User: What is the target, and where does the binder sit?

Advisor: The target is a DUF3892 domain-containing protein from Paenibacillaceae, possibly just one domain of it. The binder, a nanobody, sits across a helix and neighbouring strands and loops. Structures and binding changes alike are computed here, not measured in a lab.

User: The target sequence is: MIRIFRSTDQLEAIEFADTDAVTIQQIIKFTGKGVTLDYDADGSDRVGIKKDAKSVVLANLGQFIYKTSSNELGVCDYEYLASSC

The starting nanobody is: DVQLVESGGGLVNPGGSLRLSCAASGRHASVKSIGWFRQAPGKEREFVVAIKLNGDTHDAVSLEGRFTISRDNAKNTVYLQINSLRPEDTAVYYCASRKWIYDGYPFYENDVDYWGQGTLVTVSS

Backbone model:
Amino acid sequence: MIRIFRSTDQLEAIEFADTDAVTIQQIIKFTGKGVTLDYDADGSDRVGIKKDAKSVVLANLGQFIYKTSSNELGVCDYEYLASSC
Amino acid sequence: DVQLVESGGGLVNPGGSLRLSCAASGRHASVKSIGWFRQAPGKEREFVVAIKLNGDTHDAVSLEGRFTISRDNAKNTVYLQINSLRPEDTAVYYCASRKWIYDGYPFYENDVDYWGQGTLVTVSS
């Protein structure tokens, strides 16, 4: 689900809430990029977003993928978005 | 890792039909793109058809709509229906998948990360 936070700069962000098909489709639409599903050593799910041919942005379950006004992608926790924006 | 197992190949007369199956297993296999390629004797492997996560399909224009792909999400299985078979359809048919999940992008062979073993379709001449 895409969410808007208030700050000195307006950011759009989407939560990597689960690995359901709808969630993955929404992340693809939001980023406009290819995504992959991976896992860390603990077996926890992780999504990779193909920023460009050599760069991947990684998000763990529960993190947010955000997009700046210049269309740069980043990842952060909800608390950071809620408190810093 | 995704594992892909094809089945359903065989010998068929021209004008006949076959239904191929690709059973996918492994972590997150249900959200991966699945496509079919084929390789006729002495030829390069070529794209046939793919199905996106949203259910939309894309096929090679040269196949004239004779190839239909569908997905059974409950069984994590993709089906390839081949109708009006011609001798030039004789090939080993491969199920294919890739690590990267795209919307709208063509399914290029160089992007494939996971291949099945293949199933042979022979159309009598």

Numbering is sequential along each chain, with no antibody scheme. Every mutation is in the nanobody and made on the running best.

The first step is K32Y, W100Y, I101Y and G104D. Lys32 grazes target Leu37, and Gly104 has no steady contact. Trp100 lies on target Gly34, Val35, Thr36, Lys50 and Val56. Ile101 packs against target Ile28 and Val35, pairing backbones with the latter. Which way does binding move?

Advisor: Downward: predicted binding deteriorates. No reliable pose emerges, so any explanation is tentative, but two well-packed CDR3 side chains are replaced at once.

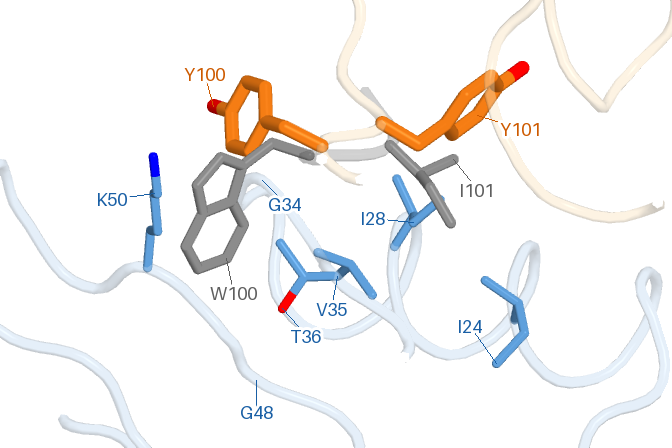
W100Y and I101Y near target Ile28, Val35 and Lys50, with old side chains gray, new ones orange and target residues blue. Throughout, dashed lines are the polar contacts of just the one model drawn; only those that persist from model to model count as bonds in the text.

User: Next come L53I and I101R. Leu53, in CDR2, rests on the target helix at Ala21, Ile24 and Gln25, and Ile101 on target Ile28 and Val35. Is the hold reduced?

Advisor: Yes, the predicted hold is greatly reduced, again without a trustworthy pose. Charged arginine plausibly suits that hydrophobic patch poorly, though L53I may contribute.

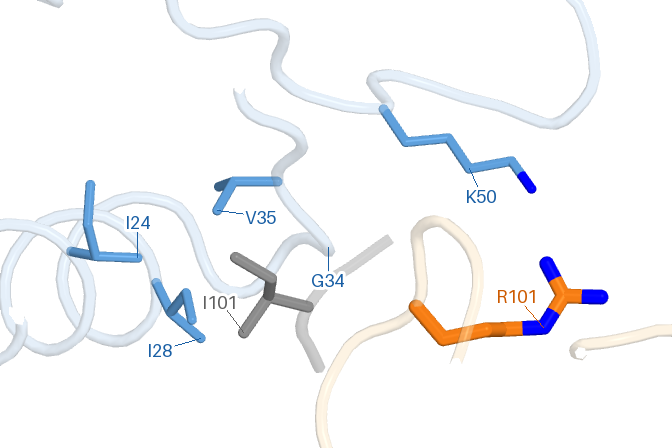
I101R, laid onto the earlier pose, near target Ile28 and Val35.

User: How would you categorise S30H with Y105D? Neither original residue steadily touches the target.

Advisor: Affinity-enhancing in the prediction, so both mutations carry forward. His30 hydrogen-bonds to the backbone of target Thr19, while Asp105 makes no steady contact. Binder His28 trades target Thr19 for Tyr39, and binder Lys99 gains packing on target Thr36. The longer histidine's new bond may help, but it is not isolated.

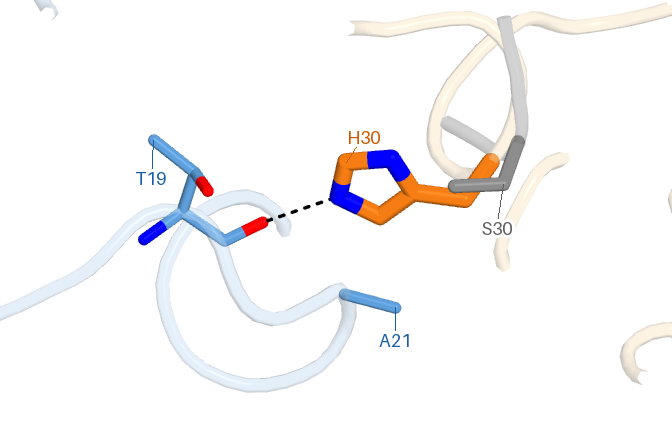
S30H beside target Thr19 and Ala21.

User: Now K99R and D111E. Lys99 packs on target Thr36 and bonds to it through its own backbone; Asp111 has no steady contact. In which direction does binding go?

Advisor: Predicted binding stays about level, and the running best stands. Arg99 repeats lysine's contacts and Glu111 adds none, as seems reasonable for swaps that preserve charge.

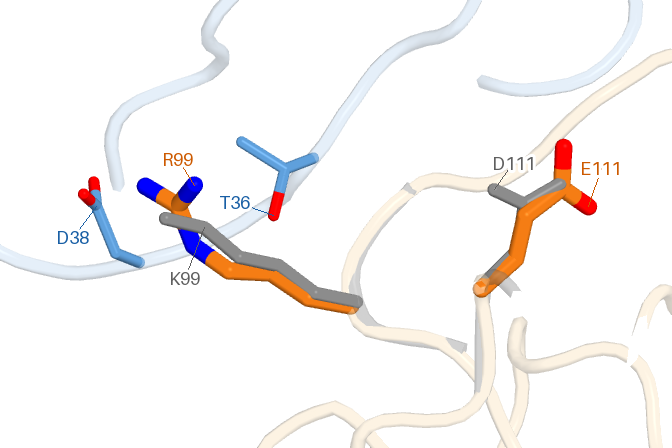
K99R and D111E with target Thr36 and Asp38.

User: What of V31R with I101V? Val31 touches target Ala21 and Ile24, and Ile101 target Ile28 and Val35. Does the grip loosen?

Advisor: Yes, the modelled grip loosens sharply, with no dependable pose. Adding a bulky charge at one hydrophobic contact while trimming another could be the cause.

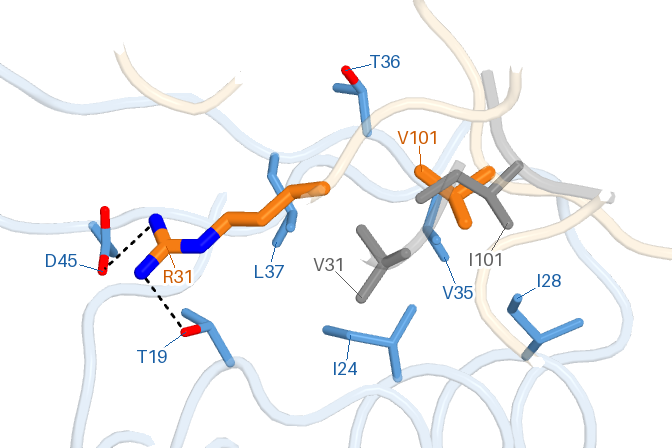
V31R and I101V near target Ile24, Ile28 and Val35.

User: Categorise R27K, H28Y, V31Y and Y102Q. Arg27 packs on target Tyr39, bonds to the Gly43 backbone and forms a salt bridge with Asp45. His28 lies along target Leu37 to Tyr39 and also bonds to Asp45. Val31 touches target Ala21 and Ile24, and Tyr102 target Gly34.

Advisor: Predicted to be strongly affinity-reducing. Lys27 keeps the salt bridge but loses the Gly43 bond. Tyr28 still bonds to target Asp45, and Gln102 still meets Gly34. Tyr31 spreads across the target and bonds to the Thr19 and Ala21 backbones, but binder His30 loses its Thr19 bond. The larger rings may displace better-fitting contacts.

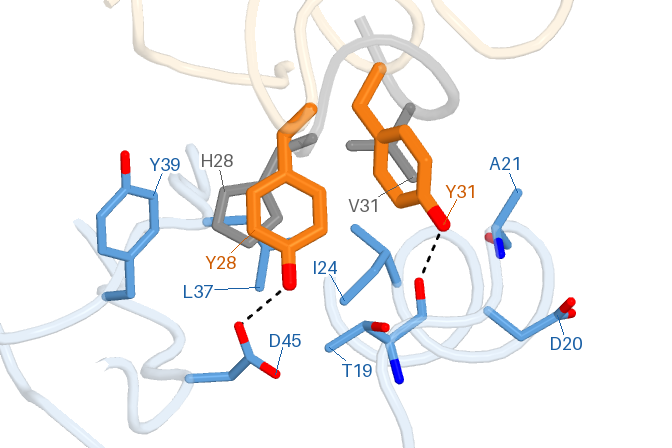
H28Y and V31Y among target Thr19, Ala21, Leu37 and Asp45.

User: Take R27W and L53Y. Arg27 engages target Tyr39, Gly43 and Asp45, and Leu53 the target helix. Does binding rise or fall?

Advisor: It falls steeply in the prediction. Trp27 lies on target Thr36 to Asp38 instead, and Tyr53 keeps only Ile24. Binder His28 and His30 lose their hydrogen bonds too. Tryptophan cannot form the salt bridge, which may help unseat CDR1.

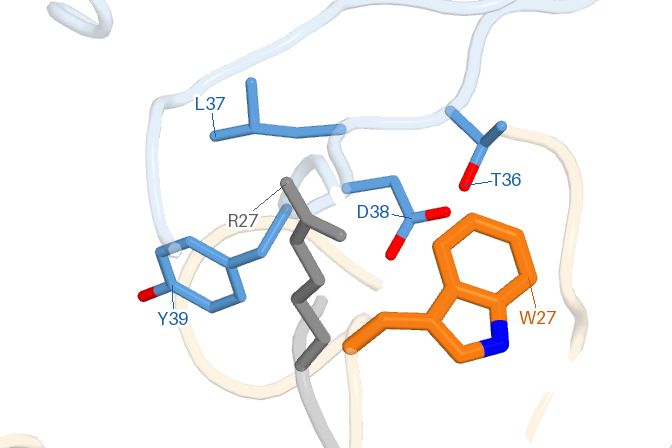
R27W near target Thr36 to Tyr39, with the old binder laid onto the new pose.

User: Do I101Y and D103T weaken the hold? Both original residues touch target Ile28, and Ile101 also meets Val35.

Advisor: Yes, the computed hold is much weaker. Tyr101 keeps the backbone pairing but packs on target Ile28 and Thr36, leaving Val35, while Thr103 only brushes Ile28. A flat ring may fit between helix and strand less well than isoleucine.

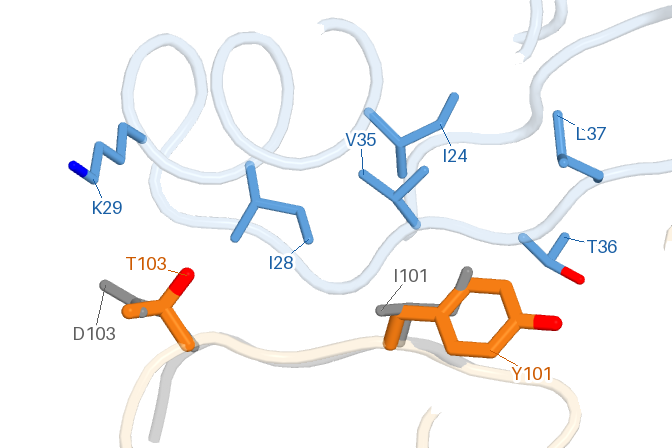
I101Y and D103T near target Ile28, Val35 and Thr36.

User: With those same starting contacts, how do you class I101V plus D103V?

Advisor: As strongly affinity-reducing, by prediction. Both valines touch target Ile28, but Val101 no longer packs on Val35, although the backbone bond survives. One carbon shorter, it seems unable to span both residues. Losing Asp103's charge could also matter.

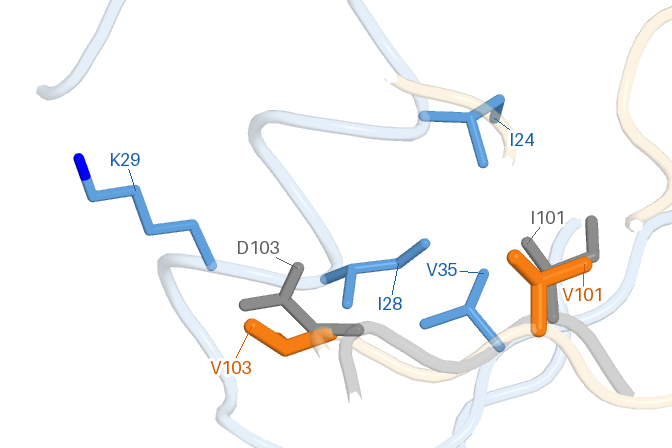
I101V and D103V near target Ile28 and Val35.

User: Next are R27N, H28K, V31T and N54A. Arg27 and His28 share target Tyr39 and Asp45, Val31 touches target Ala21 and Ile24, and Asn54 skims target Gln25. Which direction?

Advisor: Far downward for predicted binding. Asn27 just grazes target Asp38, the other new residues make no steady contact, and binder His30 loses its bond. CDR1 largely lets go, suggesting that a positive charge at position 28 cannot stand in for the original pair.

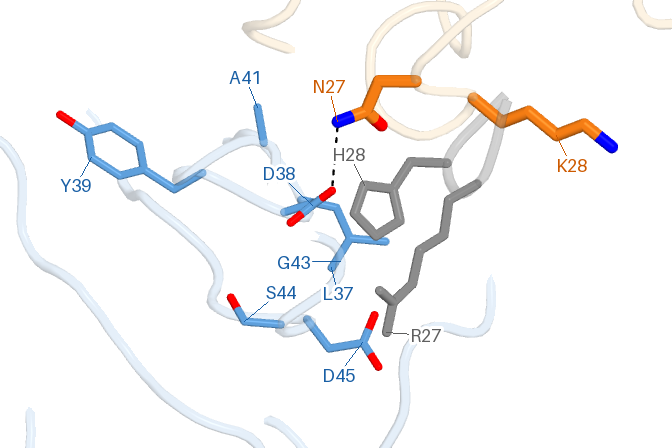
H28K and R27N near target Asp38, Tyr39 and Asp45.

User: Is the hold reduced by L53D and I101S? Leu53 covers target Ala21, Ile24 and Gln25, and Ile101 target Ile28 and Val35.

Advisor: Yes, the predicted loss is large. Asp53 retains only target Ala21, and Ser101 only its backbone bond. Short polar side chains probably leave this hydrophobic surface poorly covered.

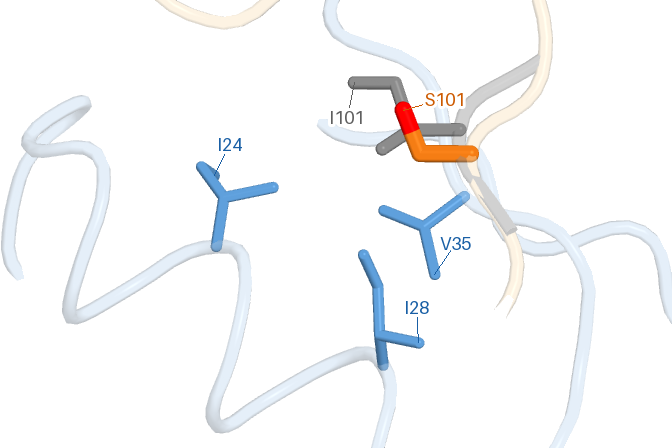
I101S beside target Ile24, Ile28 and Val35.

User: Categorise R98D, K99R, P106G and N110G. Of these CDR3 residues, only Lys99 steadily touches the target, at Thr36.

Advisor: Affinity-enhancing, as predicted, and all four join the running best. Arg99 only skims target Val35 and Thr36, and the others make no steady contact. Binder His28 picks up target Thr19, and binder Ile101 target Leu37. The contacts don't clearly explain the gain; the loop may settle differently.

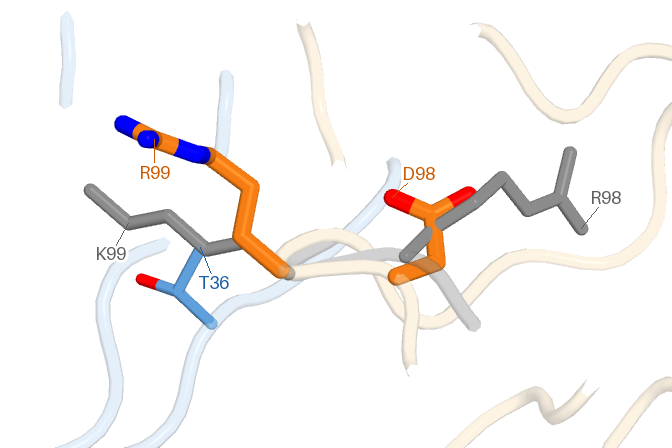
K99R and R98D near target Thr36.

User: Then K32R and S33D, in CDR1, where neither residue has a steady target contact. Which way does binding shift?

Advisor: Upward: predicted binding improves, and both are kept. Neither new side chain steadily touches the target. Binder Arg99 regains the backbone bond to target Thr36, while binder Ile101 leaves target Leu37. The effect is presumably indirect.

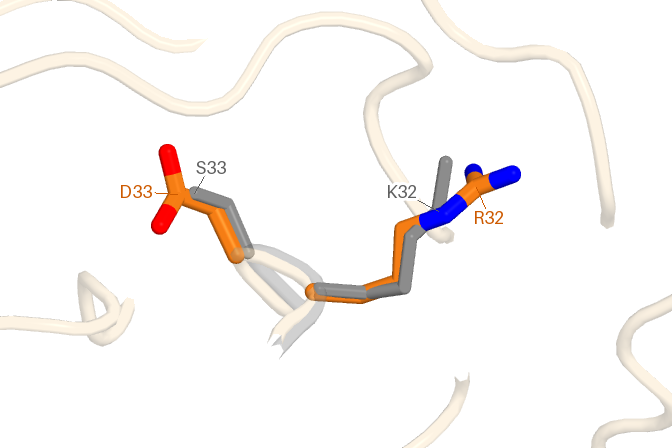
K32R and S33D, with no target residue close enough to draw.

User: Do R27K and R99M lessen the grip? Arg27 holds target Tyr39, Gly43 and Asp45, and Arg99's backbone bonds to target Thr36.

Advisor: Yes, the modelled grip is weaker. Met99 keeps its bond and packs on Thr36. Lys27 forms salt bridges with target Asp40 and Asp45 but gives up Tyr39 and Gly43. Arginine's flat, branched tip may offer more than charge, though R99M clouds the comparison.

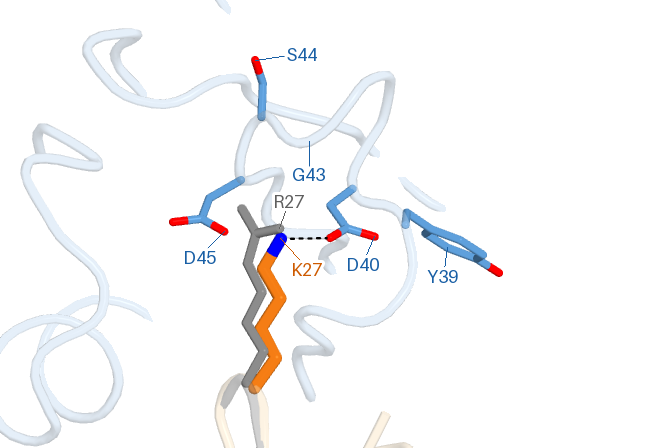
R27K among target Tyr39, Asp40, Gly43 and Asp45.

User: How do you class L53N with R99S? Leu53 now packs on target Ile24 and Gln25, with a backbone bond to Gln25, and Arg99 bonds to target Thr36.

Advisor: Strongly affinity-reducing in the prediction. Both backbone bonds persist, and Asn53 adds a hydrogen bond to Gln25, but leucine's packing is gone. A polar bond seems poor compensation, although shortening residue 99 may also cost something.

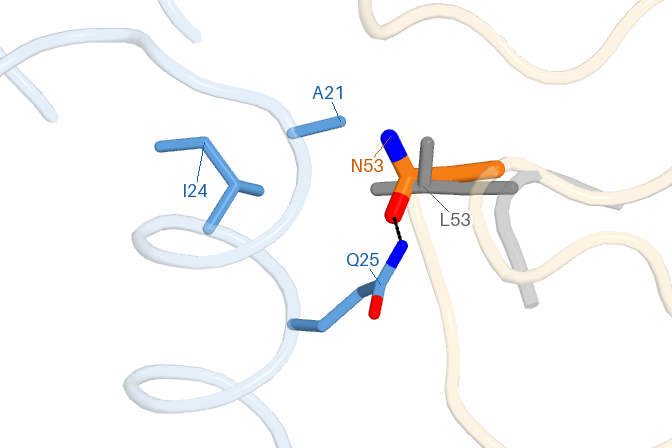
L53N near target Ile24 and Gln25.

User: Consider R27T, N54Y, I101V and Y102H. Arg27 engages target Tyr39, Gly43 and Asp45, and Ile101 target Ile28 and Val35. Asn54 brushes target Gln25, and Tyr102 target Ile28 and Gly34. Up or down?

Advisor: Predicted binding goes far down. Tyr54 gains bonds to the backbones of target Gln25 and Lys29, and His102 stays marginal. But Thr27 keeps only target Tyr39, and Val101 again loses its packing on Val35. Those losses probably outweigh the gains.

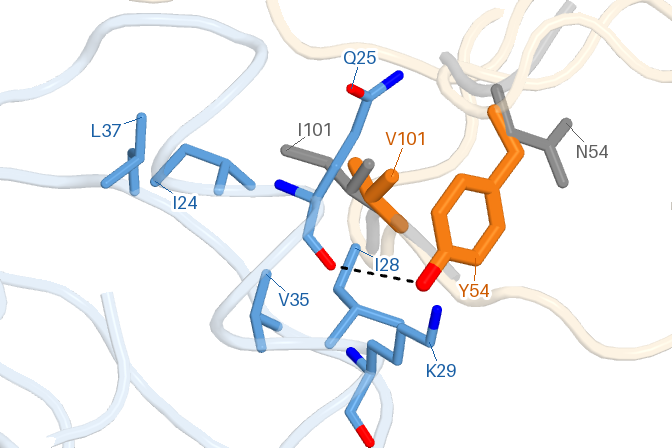
I101V and N54Y near target Gln25, Ile28, Lys29 and Val35.

User: Do V31I, L53W, R99L and I101L reduce the hold? On the target, Val31 touches Ala21, Leu53 meets Ile24 and Gln25, Arg99 bonds to Thr36, and Ile101 packs on Ile28 and Val35.

Advisor: Yes, the predicted hold drops greatly, and the running best stands. Ile31 adds target Leu37, and Leu99 packs on Thr36. Trp53 reaches target Ala21 and Ile28 but loses Ile24 and the Gln25 bond. Leu101 keeps only its backbone pairing, suggesting that branching matters as well as hydrophobicity.

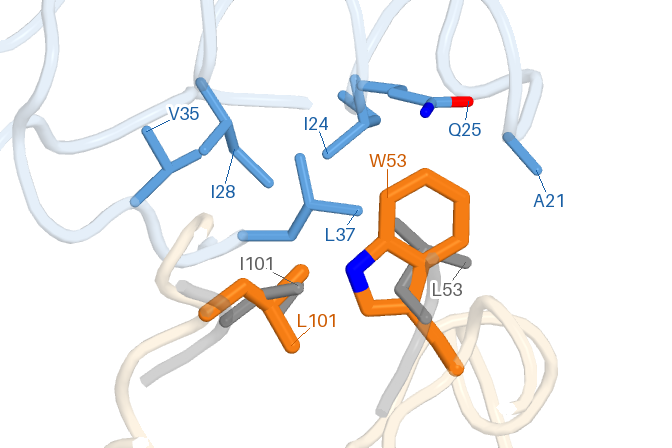
I101L and L53W near target Ile24, Gln25, Ile28 and Val35.

User: Which design is best overall?

Advisor: The one carrying S30H, K32R, S33D, R98D, K99R, Y105D, P106G and N110G. It is predicted to bind far better than the start, with a confidently modelled interface.

Its sequence is: DVQLVESGGGLVNPGGSLRLSCAASGRHAHVRDIGWFRQAPGKEREFVVAIKLNGDTHDAVSLEGRFTISRDNAKNTVYLQINSLRPEDTAVYYCASDRWIYDGDGFYEGDVDYWGQGTLVTVSS

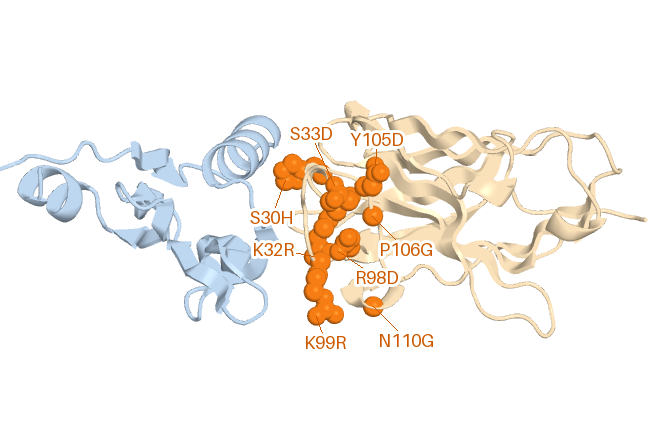
The final complex, target pale blue and binder pale orange, with side chains that differ from the start as orange spheres.

User: What does this target want from a binder?

Advisor: In CDR1, the predictions favor Arg27 and His28 converging on target Asp45, with arginine also reaching Tyr39 and Gly43. They also favor His30 bonding to the backbone of target Thr19, and compact Val31 on target Ala21.

Against the target helix, they favor hydrophobic Leu53 on Ile24 and Gln25, with Asp103 beside Ile28. Along the target strand, they favor Trp100's broad ring over Gly34 to Thr36 and Lys50, and Ile101 spanning Ile28 and Val35. Position 99 bonds to target Thr36 through its backbone and accepts lysine or arginine.

Mutations come in groups, so individual roles are inferred. Still, every step replacing Arg27, Val31, Leu53 or Ile101 is predicted to bind worse, while the gains come mostly from positions with little direct contact. The predictions favor varying those surroundings, and avoiding polar, shorter or bulkier replacements at Leu53 and Ile101, or any loss of arginine at position 27.